The target is a bacterial isochorismatase.

Target sequence: MQIVKKGTVGLVVDVQERLFPVMVEKEKLLGNCLILITGLQELDVPLVVTQQYTKGLGHTIKELSEELNQITPIEKCGFSCCDEPGFLKKLKELNAKNIIICGIESHICVLQTAIDLKESGFNPIVVINCVSSRKKEDIELAKERFRFEKIMMASYESILFELTGSSSAPEFKTISKLVR

Starting minibinder: SKKEAENRAQYLKPRLLVLNYHLRKTGIEFTRETVKQHIEAFIAKHFPDYTPNLPEIIQEQVDIFFED

Backbone model:
């Protein structure tokens, strides 16, 4: 079944000041995440943002927080976002079904969150070109684990056009220019 | 370094696409020259060491802005 806007929520996981600088291809990661979150907001898809151990790891990086300035991050200490009771409560308040996931790290917080979301009855979609880890090997192992767990993987362009649905949709020209 | 410049070039385009989006959302009726000026100012502020292919990249962004 294709992913539709109704019941879809975007999730930005732990893209924080003291984690982001050591990610594989961090500049490409940032650019892709910016396009994804901008496109999701153009499509009126609600966004949820998490921060882990903010005292030690810092806040969401400035480039992303500027695009997310109306959203208060959910604080957590667990690796999985689902270990934070406020996170699951927020998803239920939003009537979430499909969870479009970007952020870091692919093989830790992103992976564990996606597994827990699927186990809890949500439909996680990991946006593969909007996630990263400190080491290339861990990114590849995370992809293998997503396949094994039957967690959907997408690119930011693929998911944005899937949500747009048609070249006749009001958002089509805007999305098309954004991903050029 | 040369390697650092190449890495910075890899993310310039996505940042310009997002800038392009925000300029279009203002509803302001820009000219090609004023869009170009905004793009140049953004590059000067956030990518001050970036030099390769700037006229082509800027022209591409202006063309995207005005594309029907």
């Amino acid at each position: 079944m294709q992913i539709v806007k109704k019941g879809t929520v975007g999730l930005v996981v732990d893209v924080q000041e003291r984690l982001f600088p050591v990610m594989v291809e961090k500049e490409k990661l940032l650019g892709n995440c910016l396009i994804l979150i901008t496109g999701l907001q153009e499509l009126d898809v609600p966004l949820v943002v998490t921060q882990q151990y903010t005292k030690g790891l810092g806040h969401t990086i400035k480039e992303l927080s500027e695009e997310l300035n109306q959203i208060t991050p959910i604080e957590k200490c667990g690796f999985s976002c689902c270990d934070e009771p406020g996170f699951l409560k927020k998803l239920k308040e939003l009537n979430a079904k499909n969870i479009i996931i970007c952020g870091i790290e692919s093989h830790i917080c992103v992976l564990q969150t996606a597994i827990d979301l699927k186990e809890s009855g949500f439909n996680p979609i990991v946006v593969i070109n909007c996630v990263s880890s400190r080491k290339k090997e861990d990114i590849e192992l995370a992809k293998e684990r997503f396949r094994f767990e039957k967690i959907m993987m997408a690119s930011y362009e693929s998911i944005l056009f899937e949500l747009t649905g048609s070249s006749s949709a009001p958002e089509f020209k805007t999305i098309s220019k954004l991903v050029r | 370094s040369k390697k650092e410049a190449e890495n910075r070039a890899q993310y310039l385009k996505p940042r310009l696409l997002v800038l392009n989006y925000h300029l279009r959302k203002t509803g302001i009726e820009f000219t090609r020259e004023t869009v170009k000026q905004h793009i140049e100012a953004f590059i000067a502020k956030h990518f001050p060491d970036y030099t390769p292919n700037l006229p082509e990249i800027i022209q591409e962004q202006v063309d995207i802005f005005f594309e029907d």

Every structure and outcome here is a computational prediction, with no experimental confirmation.

Problem: With the starting design as the baseline, does Y11R+D68Y leave binding intact?

Solution: Yes, predicted binding is essentially untouched, and the baseline stays. In the binder's first helix, Y11 rests against target E27. Arginine keeps that contact, reaches target L30 and forms salt bridges with E27 and E63, but binder V18 loses target I35, which may offset the gains. The binder's last residue, 68, only grazes target K173 either way.

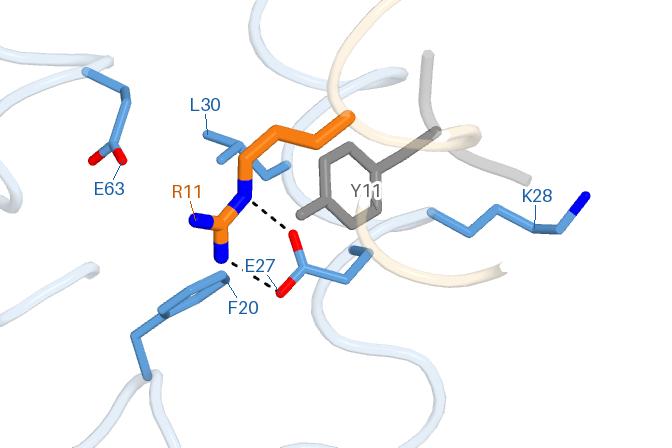
Y11R near target F20, E27, K28, L30 and E63, with the old side chain gray, the new one orange and target residues blue. The close-ups each come from a single predicted structure, whose polar contacts are dashed; a bond that most other predictions lack is treated as absent in the text.

Problem: Does Y21R+D68N make the binder stick better?

Solution: No, predicted binding is far worse. Y21, in the binder's first helix, lies against target T38, E42 and T174 and hydrogen bonds to E42. Arginine forms a salt bridge with E42 but gives up packing against it and T174. Binder position 68 remains peripheral, so the likelier lesson is that charge cannot replace the ring's fit.

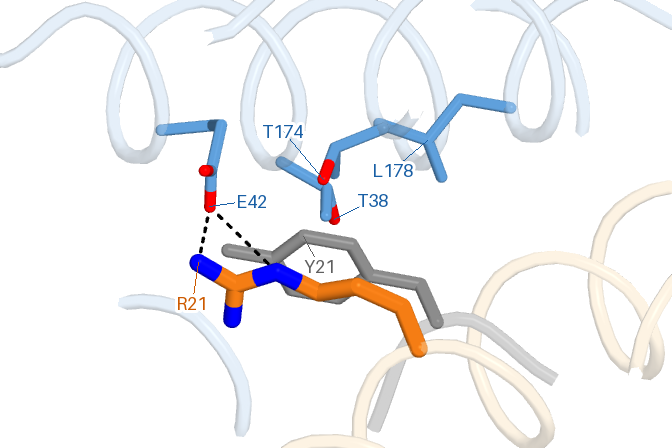
Y21R beside target T38, E42, T174 and L178.

Problem: Would you expect V18I+Y21L to destabilise the complex?

Solution: No, computed stability stays about the same, and neither substitution is kept. Binder V18 touches target L34 and I35, and the larger isoleucine also reaches T38. Binder L21 loses T38 and the hydrogen bond but still covers target E42 and T174. The two substitutions may compensate for each other.

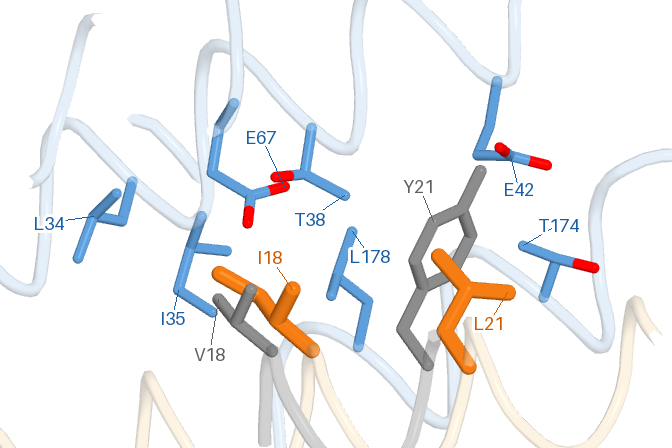
V18I+Y21L among target L34, I35, T38, E42, E67, T174 and L178.

Problem: With Y21H+I64F, would the binder hold on more firmly?

Solution: No, the predicted hold is much weaker. The smaller histidine keeps target T38 and E42 but loses T174 and the hydrogen bond. In the binder's third helix, F64 meets target K177 and R180 as isoleucine does, yet the backbone hydrogen bonds from binder positions 64 and 65 to K177 disappear. Either substitution could be responsible.

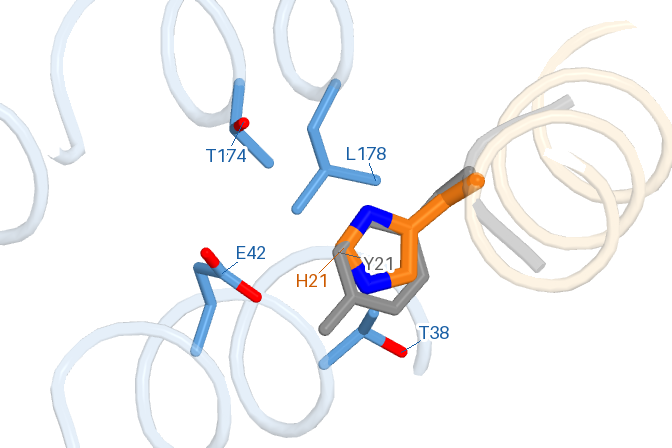
Y21H beside target T38, E42, T174 and L178.

Problem: Does binding survive P14I+R15T intact?

Solution: No, modelled binding is severely impaired. In the binder's first helix, isoleucine sits against target G31 and I35 just as proline does. Binder R15 only brushes target L30, L34 and E63, and threonine brushes L34 alone. Binder Y11 gains some packing while V18 loses some, but these modest shifts do not explain so large a drop.

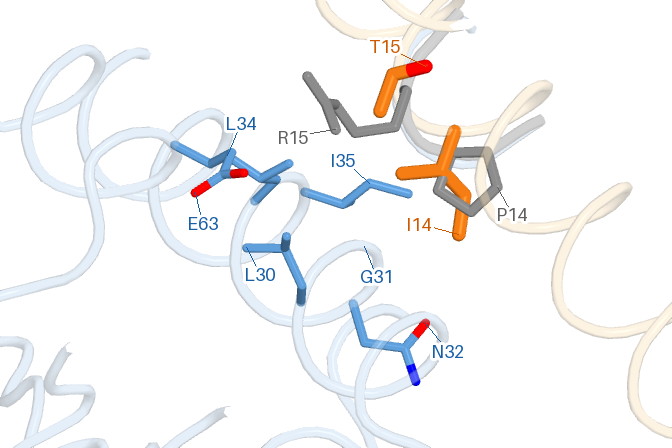
P14I+R15T near target L30, G31, N32, L34, I35 and E63.

Problem: Does P14Y+V18K improve the binder's grip?

Solution: No, predicted binding is far worse, and the mutant cannot be placed reliably on the target. In the baseline, P14 lies against target G31 and I35, and V18 against target L34 and I35. A bulky ring may not fit the first spot, and a charged lysine probably suits the greasy second one poorly.

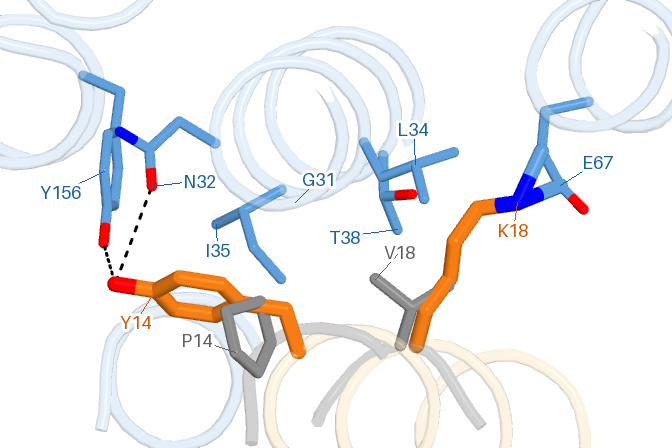
P14Y+V18K with target G31, N32, L34, I35, T38, E67 and Y156.

Problem: Is L17F+D68Q likely to destabilise the complex?

Solution: Yes, the complex is predicted to be less stable. Binder L17, in the first helix, leans on target R180, and phenylalanine adds L178. However, binder I64 loses its backbone hydrogen bond to target K177, while position 68 stays marginal. Perhaps the larger ring nudges the target's C-terminal end out of place.

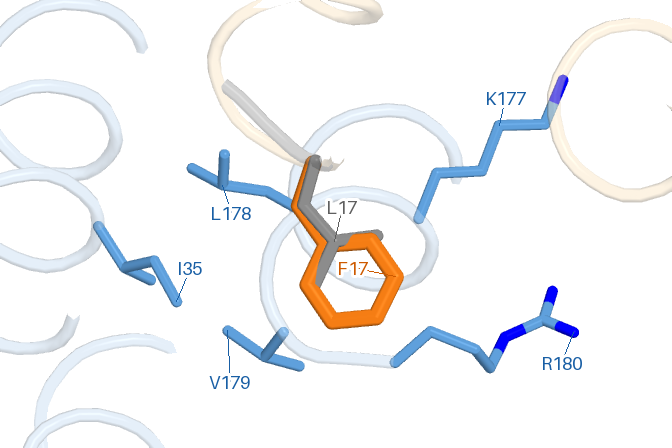
L17F near target I35, K177, L178, V179 and R180.

Problem: Would a binder carrying Y21E+F65W hold the target more firmly?

Solution: No, it is expected to hold far less firmly, and no dependable bound arrangement emerges. Glutamate removes the binder's Y21 ring and would put a negative charge beside target E42, a plausible source of repulsion. Binder F65 bonds to target K177 through the backbone, and the tryptophan's share of the loss is unknown.

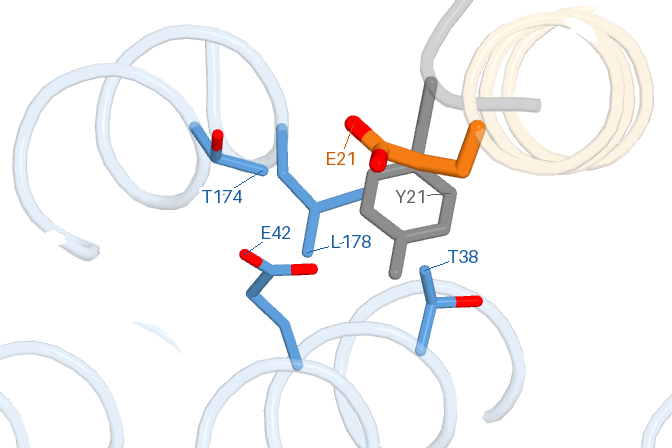
Y21E with target T38, E42, T174 and L178.

Problem: Does I64S+F65W leave binding intact?

Solution: No, predicted binding falls sharply. Neither binder position keeps a lasting contact, so their backbone bonds to target K177 vanish along with I64's packing against K177 and R180. Binder E67 also loses its links to those residues. Despite new packing from the first helix, the binder's C-terminal end seems to come loose.

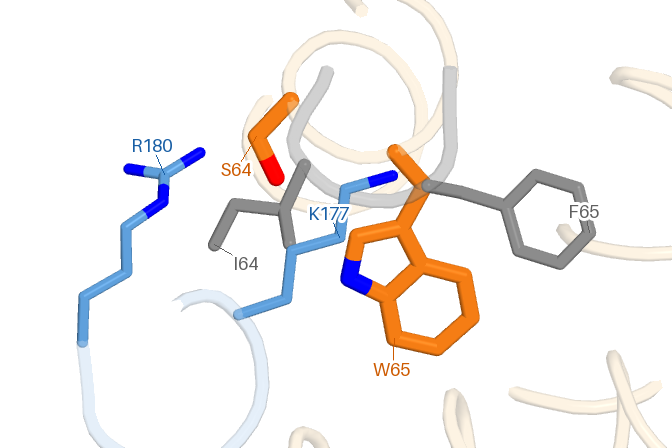
I64S+F65W with target K177 and R180.

Problem: Does P14N+F65D make the binder stick better?

Solution: Yes, predicted binding improves, and this mutant becomes the baseline. Asparagine keeps proline's contacts with target G31 and I35, and its amide adds a hydrogen bond to N32. Earlier in the helix, binder K3 and N7 now engage target E25, and binder R8 pairs with target E27. Binder D65 retains the backbone bond to target K177, though I64 loses its own. The contacts point toward P14N, but it is not tested alone.

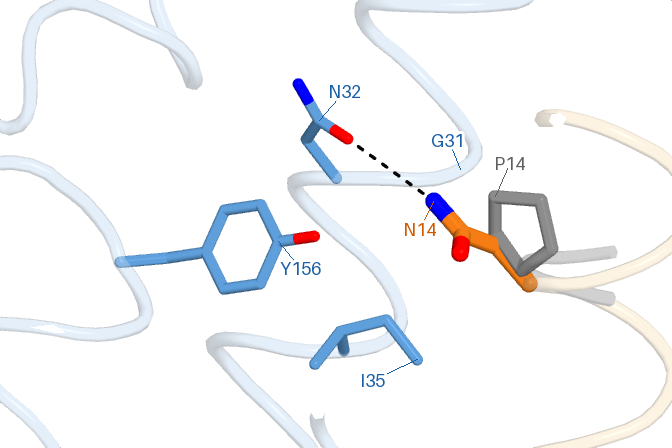
P14N beside target G31, N32, I35 and Y156.

Problem: Would you expect Y11H+R15W to destabilise the complex?

Solution: Yes, the modelled complex is strongly destabilised. Baseline Y11 covers target E27, L30 and G31. Histidine drops G31 but bonds to E27's backbone, and tryptophan presses on target L34 and E63, which arginine only skims. Meanwhile binder N7, R8 and N14 lose their polar links, suggesting that the new contacts come at the cost of shifting the helix.

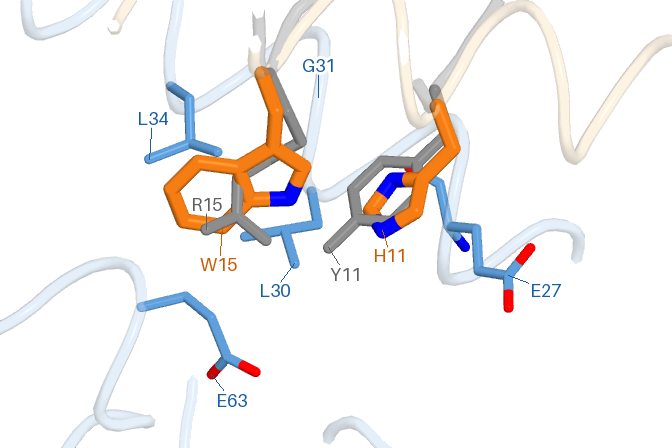
Y11H+R15W near target E27, L30, G31, L34 and E63.

Problem: Given T34E+I64L, would the binder hold on more firmly?

Solution: No, the predicted hold is about the same, so the baseline stands. Position 34, in the binder's second helix, has no persistent contact with either side chain. Binder L64 keeps target R180 but not K177, and binder L17 slips off R180, apparently at little cost.

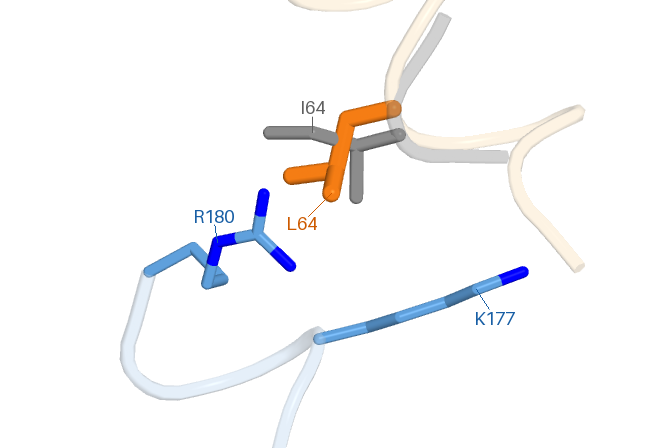
I64L beside target K177 and R180.

Problem: Does K2E+I64L preserve binding?

Solution: Yes, computed binding hardly changes, and the mutant is not adopted. Binder position 2 has no stable target contact before or after, though neighbouring K3 loses its salt bridge to target E25. Here leucine keeps both target K177 and R180 and regains the backbone bond to K177, possibly balancing that loss.

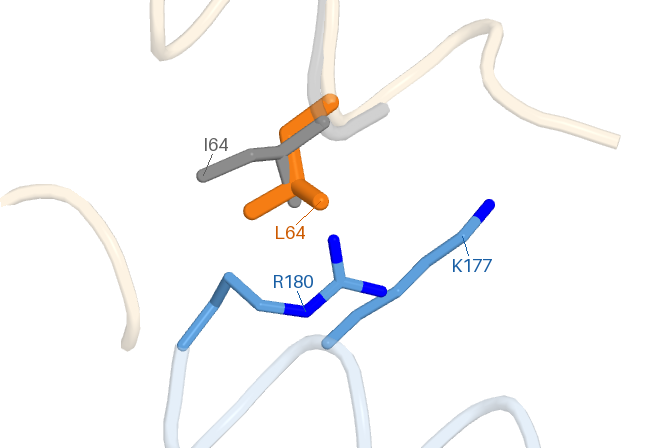
I64L with target K177 and R180.

Problem: Does E29K+I64L tighten binding?

Solution: No, predicted binding stays roughly where it is, and so does the baseline. The charge reversal falls at a binder loop position that does not engage the target. Binder L64 again bonds to target K177, and binder K13 hydrogen bonds to the backbone of target R180, without a clear benefit.

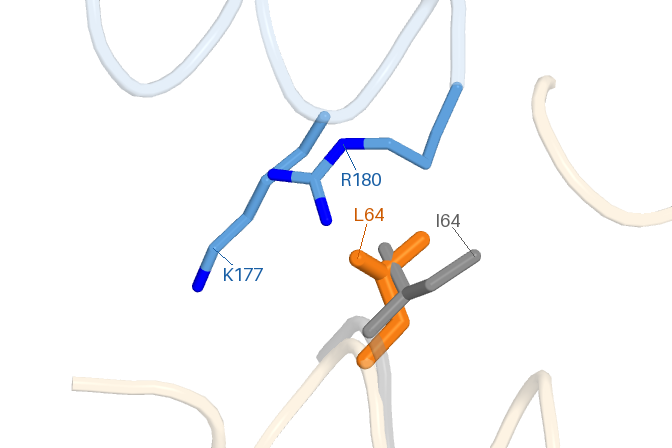
I64L near target K177 and R180.

Problem: Should we expect Y11W+Y21F to destabilise the complex?

Solution: Yes, predicted stability drops greatly. Phenylalanine preserves tyrosine's packing but lacks the hydroxyl that bonds to target E42. Tryptophan gains a bond to target E27's backbone but leaves L30 and G31, and binder K3, N7 and R8 lose their polar links. Since V18I+Y21L tolerates losing the E42 bond, Y11W may matter more here.

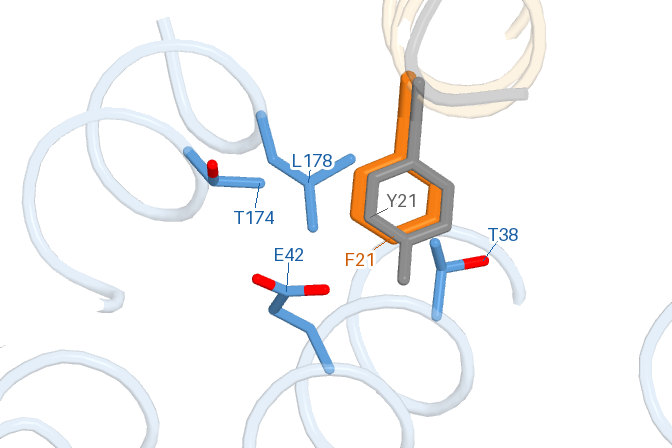
Y21F beside target T38, E42, T174 and L178.

Problem: With R15V+L17E, would the binder grip more firmly?

Solution: No, the modelled grip is far weaker. Baseline L17 spans target I35 and R180. Glutamate trades these for target K177 and L178, bonding to the latter's backbone, while valine merely grazes target L34. Replacing a hydrophobic contact with a charge may be costly, though losing binder R15 could also contribute.

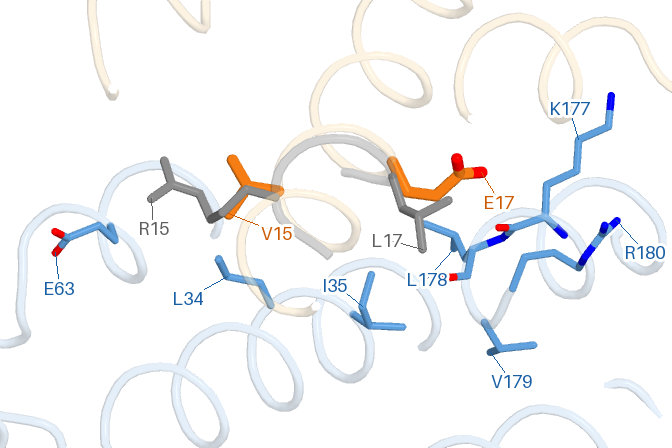
R15V+L17E among target L34, I35, E63, K177, L178, V179 and R180.

Problem: Does I64L+D65F leave binding intact?

Solution: Yes, and predicted binding improves, making this the new baseline. Leucine keeps isoleucine's packing against target K177 and R180 and recovers the backbone bond to K177. Binder position 65 keeps its own bond, and binder K13 reaches target R180's backbone. Similar contacts bring no gain in E29K+I64L, so the restored phenylalanine probably helps, perhaps because it suits a helix better than aspartate.

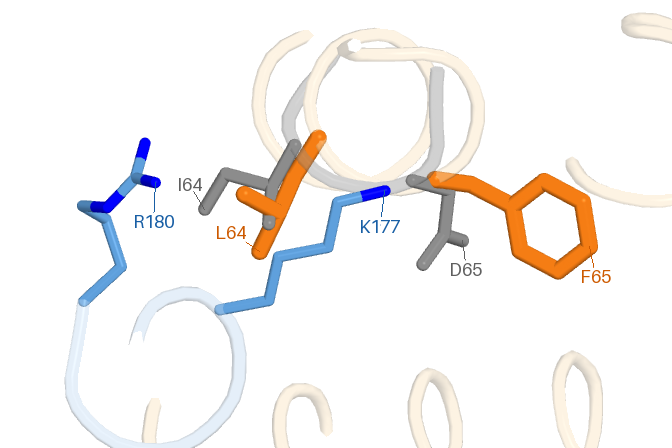
I64L+D65F beside target K177 and R180.

This last mutant is the best design overall. With F65 restored, it differs from the start only by P14N+I64L, yet is predicted to bind far better.

Final sequence: SKKEAENRAQYLKNRLLVLNYHLRKTGIEFTRETVKQHIEAFIAKHFPDYTPNLPEIIQEQVDLFFED

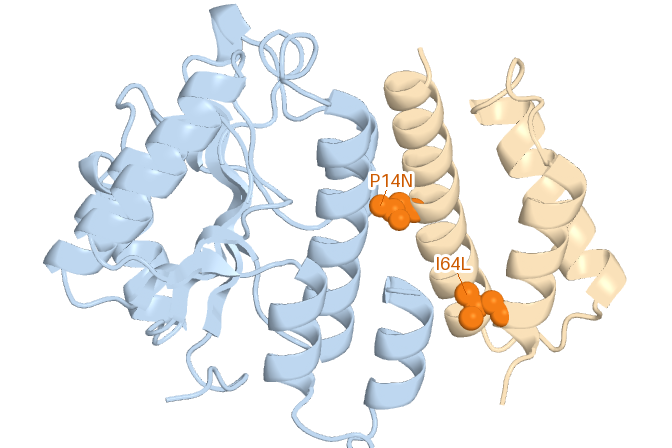
The final complex, with the target pale blue, the binder pale orange and side chains that differ from the start as orange spheres.

For this target, the predictions favor a binder whose first helix carries most of the interface. Binder position 14 does best with a compact asparagine that fits against target G31 and I35 and bonds to N32. Positions 17 and 18 suit aliphatic side chains over the target's L34 and I35 patch. Position 21 suits tyrosine against target T38, E42 and T174, although leucine is tolerated alongside V18I. Binder Y11 covers target E27, L30 and G31, while binder K3, N7 and R8 offer charged or polar partners to the target's acidic E25 and E27.

At the binder's other end, the predictions favor L64 and F65, which join binder E67 in holding target K177 and R180 through packing, backbone hydrogen bonds and a salt bridge. They disfavor mutants with a charge at binder position 17, 18 or 21, histidine at 21, more bulk at 14 or 17, histidine or tryptophan at 11, a replaced R15, or serine or phenylalanine at 64. Because the substitutions all come in pairs, each of these single-position preferences remains an inference.